# Fitting a nanobody to a HicB family protein

This site on a bacterial HicB family protein posed a mixed chemical problem: hydrophobic helical side chains lay beside acidic ones, next to a polar strand. A binder had to cover the greasy surface without leaving buried polar groups unpaired.

Target sequence: MSAIRLTSAIIRQGEWFVARCLEVEVTSQGKTLEDALNNLQEALELYFEDHDAPTGTTPIIAPVEVNVQ

Starting nanobody: QVQLQESGGGLVQAGGSLRLSCAASGTSSPFNKSGWYRQAPGKEREFVATIFVLDTIDYADSVKGRFTISRDNAKNTVYLQMNSLKPEDTAVYYCAVRKFGSKGPRYWGQGTQVTVSS

Here is the predicted structure of the unmutated complex.
């Protein structure tokens, strides 16, 4: 048994928190931040039953400034 | 007791199509994860396709673009549409579901034979 650390991005949509993993295409949601992350963890564990752990580079999170009309 | 019944297997010529069904009884949808796996003679069972409770879908690279997983929650059934079949798709196909999370039981069907002739 081994643990890996993955990166999630979380957006509030109305009363929901939507959590999306950056390393693999898995998304979940919850009414609280904690629920969204717990649900994402469960979904990822089920996903990795059928897939090897990712071996790519760790995502970088960075802000970018853009001008809009 | 959760039971899964696969159907729709058979003999088909290369390039042909089959549609597999997996009907569940003893519990109701939605399942956290439903999927199809296959085992060819002399090989280990391999992942084919899964559909998750929020409708995220995942395919093995070898079947992308040819196979489509779907489900009908009202009929408590998961489907696998297999198009453009190749002889290397020959295997026993199993459906499996998780009603609960990764620490709960996974339930398996008995399998259905798919044979693709050249």
């Amino acid at each position: 048994m081994s643990a890996i650390r993955l990166t999630s991005a979380i957006i509030r949509q109305g009363e929901w928190f939507v959590a999306r993993c950056l390393e693999v295409e898995v998304t979940s949601q919850g009414k609280t931040l904690e629920d969204a992350l717990n649900n994402l963890q469960e979904a990822l564990e089920l996903y990795f039953e059928d897939h090897d752990a990712p071996t790519g580079t760790t995502p970088i999170i960075a802000p970018v400034e853009v001008n809009v009309q | 007791q959760v039971q899964l019944q696969e159907s729709g297997g058979g003999l088909v010529q290369a390039g042909g199509s089959l549609r597999l069904s997996c009907a569940a009884s003893g519990t109701s949808s939605p399942f956290n994860k439903s999927g199809w796996y296959r085992q060819a003679p002399g090989k280990e069972r391999e992942f084919v396709a899964t559909i998750f409770v929020l409708d995220t879908i995942d395919y093995a690279d070898s079947v992308k673009g040819r196979f489509t997983i779907s489900r009908d929650n009202a009929k408590n059934t998961v489907y696998l549409q297999m198009n453009s079949l190749k002889p290397e798709d020959t295997a026993v196909y199993y459906c499996a579901v998780r009603k609960f999370g990764s620490k709960g039981p996974r339930y398996w069907g008995q399998g259905t034979q798919v044979t693709v002739s050249s």

All structures and outcomes were computed from models of the interface rather than measured. Residues are numbered sequentially along each chain, not by an antibody scheme. Each design was made from, and compared with, the best so far, called the incumbent.

## Leu54 to Phe

Once Leu54 in CDR2 was changed to Phe, the nanobody became a far tighter predicted binder. The starting design had no reliable placement, whereas Phe54 lay against target Ser28, Gln29 and Asn39. Its broad ring may have helped seat the loop between strand and helix. This design became the incumbent.

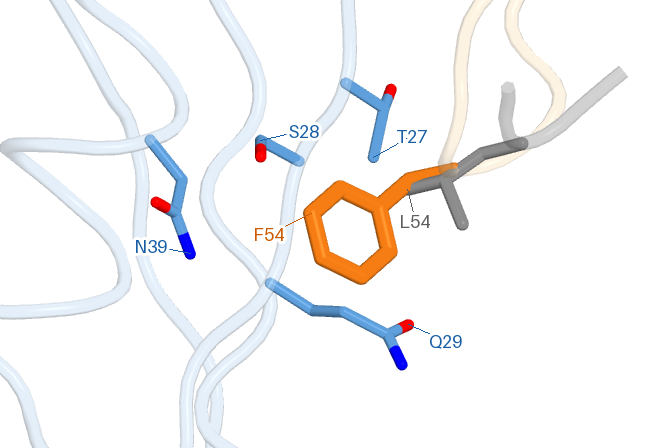
Leu54 to Phe beside target Thr27, Ser28, Gln29 and Asn39, with the old side chain gray, the new orange and target residues blue. Dashes in these pictures mark polar contacts in a single prediction; a bond that most other predictions lack is treated as absent in the text.

## Lys33 to His, Phe52 to Ala

For predicted binding, changing Lys33 to His in CDR1 and Phe52 to Ala in CDR2 was highly detrimental. Lys33 had formed salt bridges with target Glu49 and Asp50 and a hydrogen bond to the Leu46 backbone, while Phe52 covered target Ala43, Leu46 and Tyr47. No dependable pose remained, plausibly because charge pairing and hydrophobic cover were removed together.

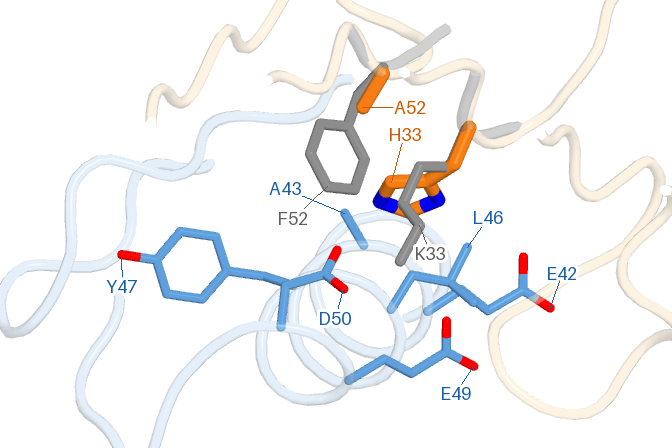
Lys33 to His and Phe52 to Ala, overlaid on the earlier pose near target Leu46, Tyr47, Glu49 and Asp50.

## Asn32 to Ser, Thr56 to Asn

The verdict on Asn32 to Ser in CDR1 with Thr56 to Asn in CDR2 was much worse predicted binding. Asn32 had rested on target Leu46, and Thr56 had touched target Val26 and hydrogen-bonded to the Thr27 backbone. Although both replacements stayed polar, the variant could not be placed reliably, and neither could be blamed alone.

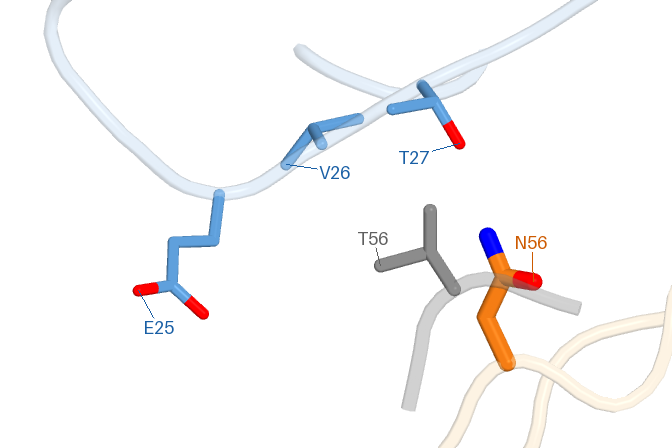
Thr56 to Asn beside target Glu25, Val26 and Thr27.

## Asn32 to Tyr, Lys33 to Pro, Gly101 to Ala

With Asn32 changed to Tyr, Lys33 to Pro and CDR3's Gly101 to Ala, the nanobody became a far weaker predicted binder. All three original residues had bordered target Leu46, glycine only marginally. Proline could not supply lysine's salt bridges and may have distorted CDR1, but the uncertain pose left this an inference.

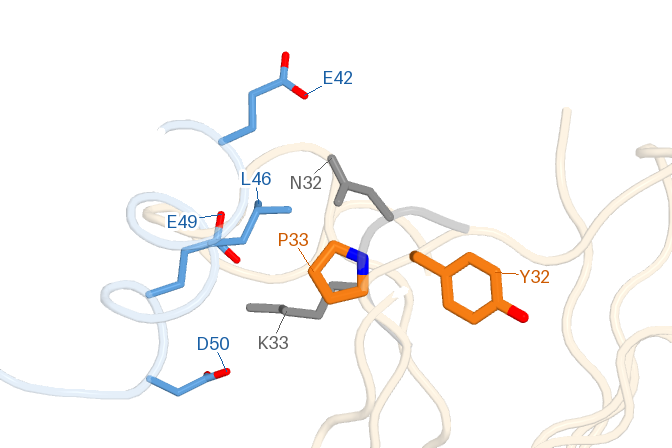
Lys33 to Pro and Asn32 to Tyr, overlaid on the earlier pose near target Leu46, Glu49 and Asp50.

## Phe54 to Val, Asp58 to His

As far as modelled binding went, Phe54 to Val with Asp58 to His, both in CDR2, was beneficial. His58 still lay against target Tyr47 and His51, but exchanged aspartate's hydrogen bond to His51 for one to the target's Glu25 backbone. Val54 only grazed the strand, and binder Thr56 lost its hold there. Removing a negative charge near an acidic surface may have outweighed those losses. Both changes were carried forward.

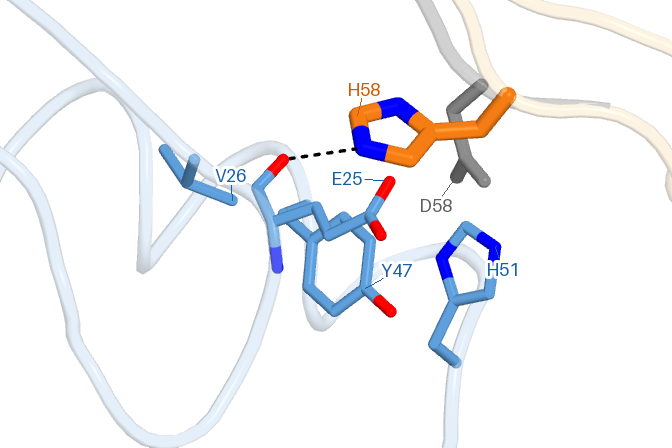
Asp58 to His among target Glu25, Val26, Tyr47 and His51.

## Lys103 to Arg

The design changing Lys103 to Arg in CDR3 was predicted to bind about as well as the incumbent. Neither side chain touched the target consistently, and the charge was conserved. Lys103 stayed.

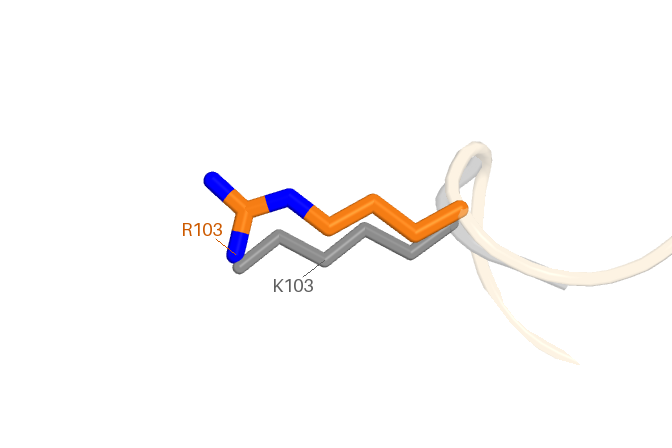
Lys103 to Arg, with no target residue close enough to draw.

## Asn32 to Ala, Phe52 to Leu, Thr56 to Ser

Once Asn32 became Ala, Phe52 became Leu and Thr56 became Ser, predicted binding weakened sharply. Leu52 reached target Ala43 but lost Leu46 and Tyr47, and Ala32 only brushed target Leu46. Binder Ser56 and Ser102 gained hydrogen bonds to target Thr27 and Glu42, respectively, and Ser102 met Leu46, but these gains apparently could not replace the lost packing.

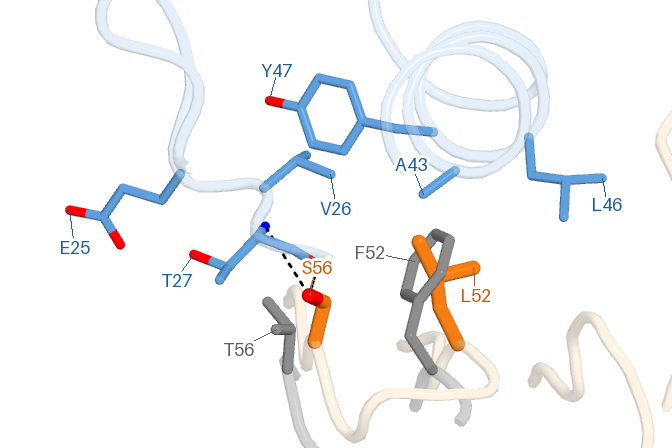
Phe52 to Leu and Thr56 to Ser near target Thr27, Ala43, Leu46 and Tyr47.

## Asn32 to Ala, Phe100 to Pro

For computed affinity, Asn32 to Ala with Phe100 to Pro in CDR3 was detrimental. Position 32 loosened against target Leu46, position 100 traded a faint contact with Leu46 for one with Glu42, and binder Ser102 lost its hydrogen bond to target Glu45. Proline may have reshaped the loop.

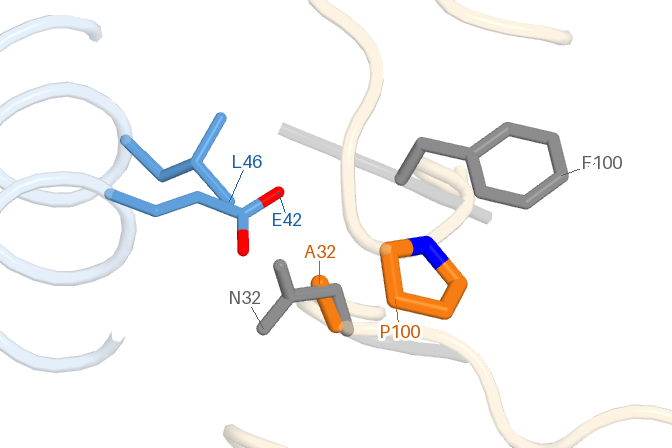
Asn32 to Ala and Phe100 to Pro beside target Glu42 and Leu46.

## Gly101 to Arg

The verdict on Gly101 to Arg alone was worse predicted binding. Glycine had skimmed target Glu42 and Leu46, while arginine skimmed only Glu42 and formed no salt bridge. In this setting, the loop seemingly took on bulk without finding a partner.

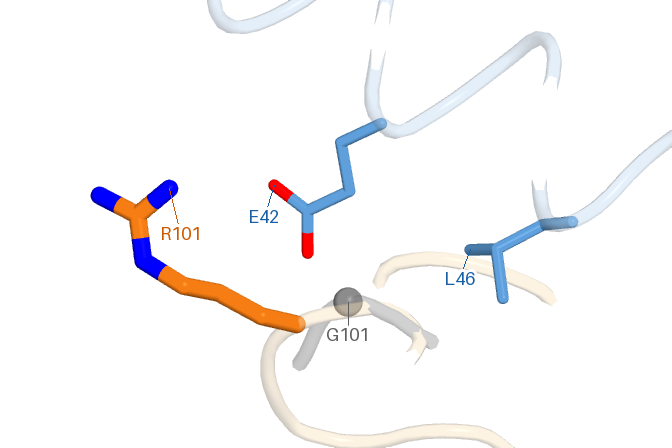
Gly101 to Arg beside target Glu42 and Leu46.

## Lys33 to Arg, Thr50 to Ser, Gly101 to Pro

With Lys33 changed to Arg, CDR2's Thr50 to Ser and Gly101 to Pro, the nanobody became a much weaker modelled binder. Thr50 had hardly touched target Asp50, and Gly101 was similarly peripheral, whereas Lys33 had engaged both target Glu49 and Asp50. Keeping its positive charge did not preserve a credible pose, perhaps because of arginine's shape or proline's rigidity.

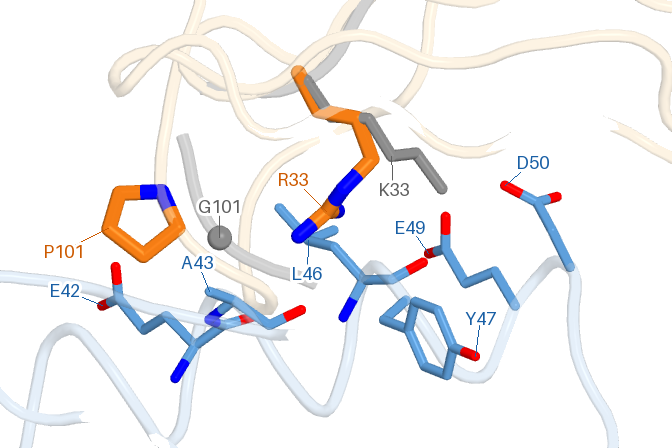
Lys33 to Arg and Gly101 to Pro, overlaid on the earlier pose near target Glu42, Leu46, Glu49 and Asp50.

## Phe52 to His

As far as predicted binding went, Phe52 to His was severely detrimental. Phenylalanine had covered target Ala43, Leu46 and Tyr47, and with histidine no convincing pose emerged. This isolated change suggested that the patch needed a hydrophobic ring, for which a smaller, polar one could not substitute.

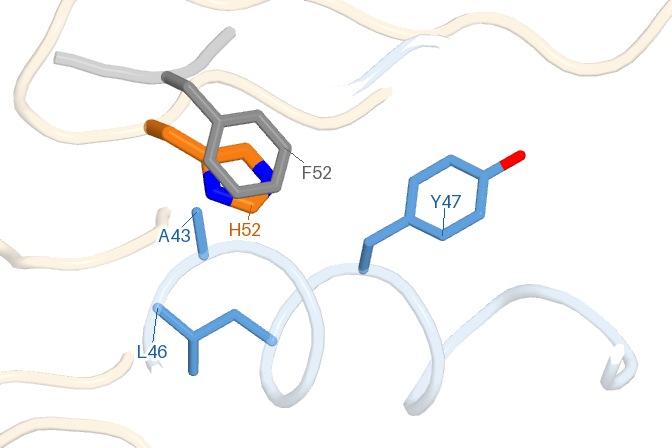
Phe52 to His beside target Ala43, Leu46 and Tyr47.

## Asn32 to Ala, Val54 to Tyr, Gly101 to Arg

The design combining Asn32 to Ala, Val54 to Tyr and Gly101 to Arg was predicted to bind better. Where valine had scarcely reached, Tyr54 spread across target Thr27, Ser28, Gln29 and Asn39, hydrogen-bonding to the last. Arg101 also bonded to target Asn39 and, through its own backbone, to Glu42, while Ala32 made only light contact. Binder Thr56 gained a hydrogen bond to target Thr27 and binder Arg98 settled against target Glu49, although the bond from binder Ser102 to target Glu45 disappeared.

Since Arg101 alone had hurt, its effect probably depended on its companions. All three changes passed into the new incumbent.

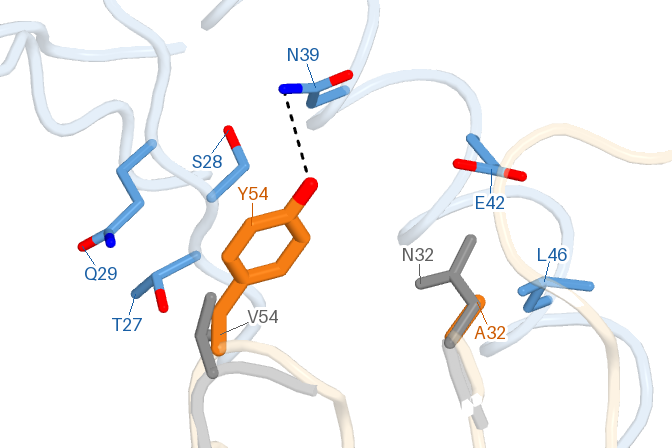
Val54 to Tyr and Asn32 to Ala near target Thr27, Gln29, Asn39 and Leu46.

## Thr56 to Pro

Once Thr56 was changed to Pro, the nanobody became a weaker predicted binder. Proline, lacking a hydroxyl and a backbone NH, touched target Thr27 without hydrogen-bonding. Nearby binder Tyr54 lost target Thr27 and Asn39, suggesting a shifted loop, although binder Phe100 picked up contact with Asn39.

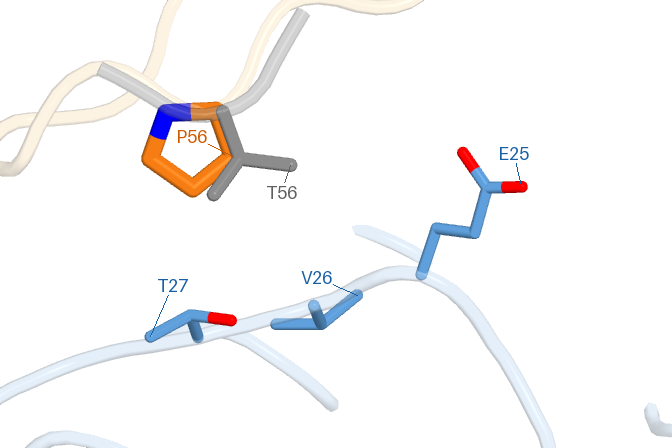
Thr56 to Pro beside target Glu25, Val26 and Thr27.

## Thr56 to Asp

For modelled binding, Thr56 to Asp was roughly neutral. Aspartate lay against target Val26 and Thr27 and bonded to the Thr27 backbone, plausibly replacing threonine's hydrogen bond, while binder Arg98 lost its packing against target Glu49. Thr56 was retained.

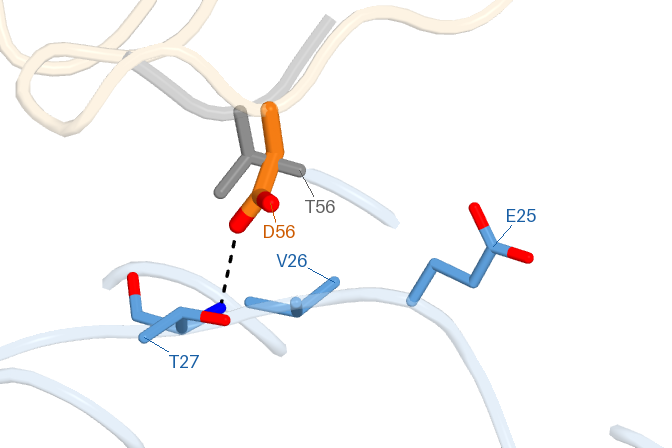
Thr56 to Asp beside target Glu25, Val26 and Thr27.

## Tyr54 to Ala, Arg101 to Tyr

The verdict on Tyr54 to Ala with Arg101 to Tyr was far worse predicted binding. Ala54 merely grazed target Thr27, and Tyr101 covered target Asn39, Glu42 and Ala43 without arginine's hydrogen bonds. Binder Thr56 also lost its hydrogen bond, and binder Arg106 its salt bridge to target Asp50. The new packing apparently could not repay such widespread losses.

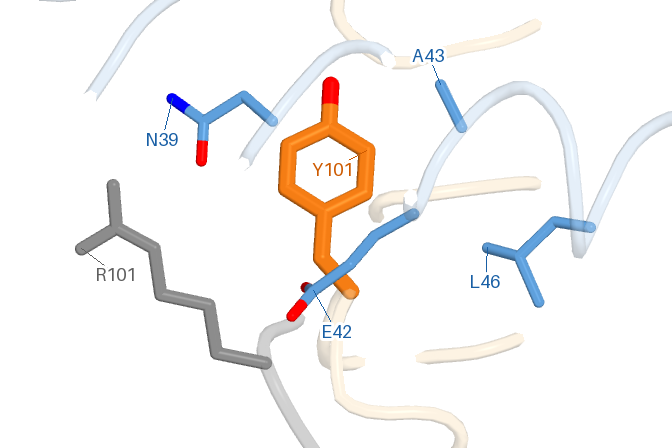
Arg101 to Tyr beside target Asn39, Glu42, Ala43 and Leu46.

## Phe52 to Asp

With Phe52 changed to Asp, the nanobody became a far weaker computed binder. No trustworthy pose remained. A short carboxylate was presumably a poor cover for target Ala43, Leu46 and Tyr47, being costly to strip of water and repelled by neighbouring acids.

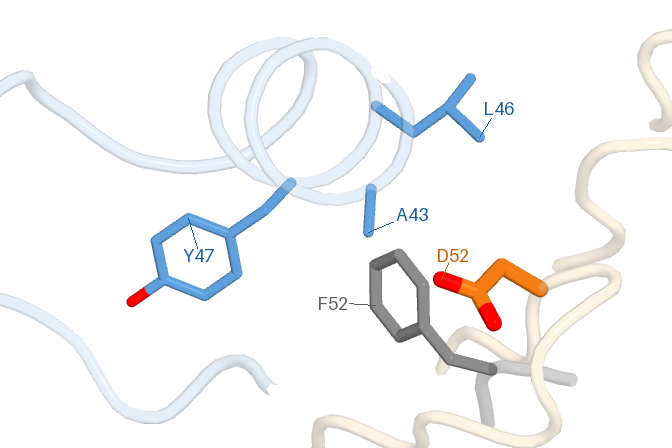
Phe52 to Asp beside target Ala43, Leu46 and Tyr47.

## Phe52 to Thr, Tyr54 to Arg

For expected affinity, Phe52 to Thr with Tyr54 to Arg was strongly detrimental. The rings covering the target's hydrophobic patch and strand were both gone, and placement became uncertain. Losing Phe52 could have sufficed, so arginine's own effect remained unknown.

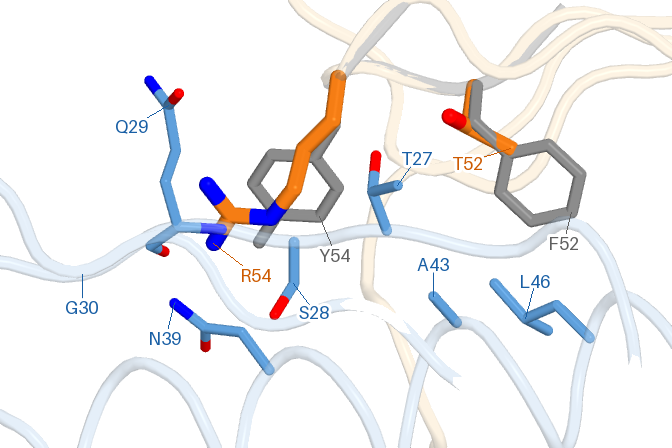
Tyr54 to Arg and Phe52 to Thr, overlaid on the earlier pose near target Gln29, Asn39, Ala43 and Leu46.

## Arg98 to Ile, Phe100 to Leu, Arg106 to Leu

The design changing Arg98 to Ile, Phe100 to Leu and Arg106 to Leu, all in CDR3, was predicted to bind far worse. Both arginines had formed salt bridges with target Glu49, and Arg106 with target Asp50 too, while Phe100 made only glancing contacts. The variant had no reliable pose, probably because hydrocarbon side chains could not pair with those acids.

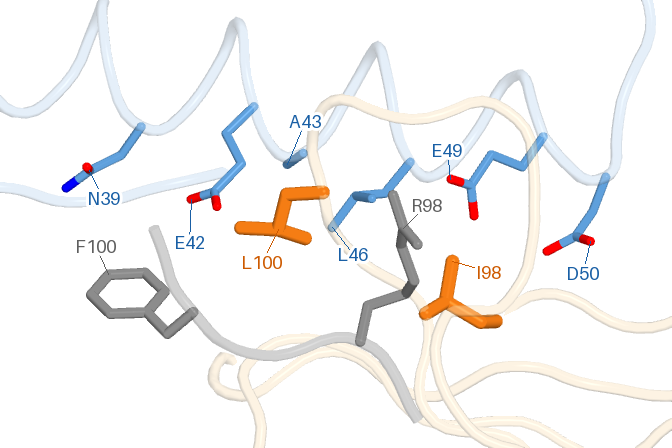
Phe100 to Leu and Arg98 to Ile, overlaid on the earlier pose near target Glu42, Leu46, Glu49 and Asp50.

## The final complex

The overall best design carried Asn32 to Ala, Leu54 to Tyr, Asp58 to His and Gly101 to Arg. It was predicted to bind far better than the start, with moderate confidence in its interface.

Final sequence: QVQLQESGGGLVQAGGSLRLSCAASGTSSPFAKSGWYRQAPGKEREFVATIFVYDTIHYADSVKGRFTISRDNAKNTVYLQMNSLKPEDTAVYYCAVRKFRSKGPRYWGQGTQVTVSS

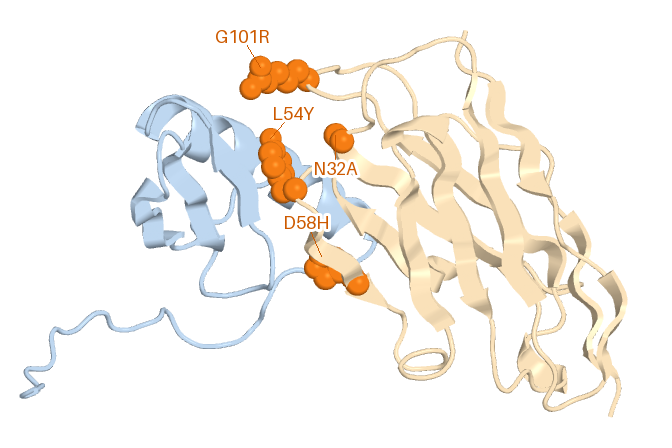
The final complex, with the target pale blue, the binder pale orange and side chains differing from the start as orange spheres.

## What this target wants from a binder

The predictions favored a hydrophobic centre flanked by positive charge. Binder Phe52 covered target Ala43, Leu46 and Tyr47, and every design replacing it fared far worse. Binder Lys33, Arg98 and Arg106 paired with the acidic patch of target Glu49 and Asp50, although none was changed alone. Binder framework residues Tyr37 and Phe47, never varied, also met target Asp50.

Along the polar edge, the models favored hydrogen-bonding side chains: binder Tyr54 at target Asn39, Thr or Asp at binder position 56 against target Thr27, and binder His58 at the target's Glu25 backbone. Binder Arg101 was favored only alongside Ala32 and Tyr54.

The predictions argued against smaller or polar residues at binder position 52, against removing the salt-bridging side chains, and against proline in the contacting loops, which accompanied a setback wherever it was introduced.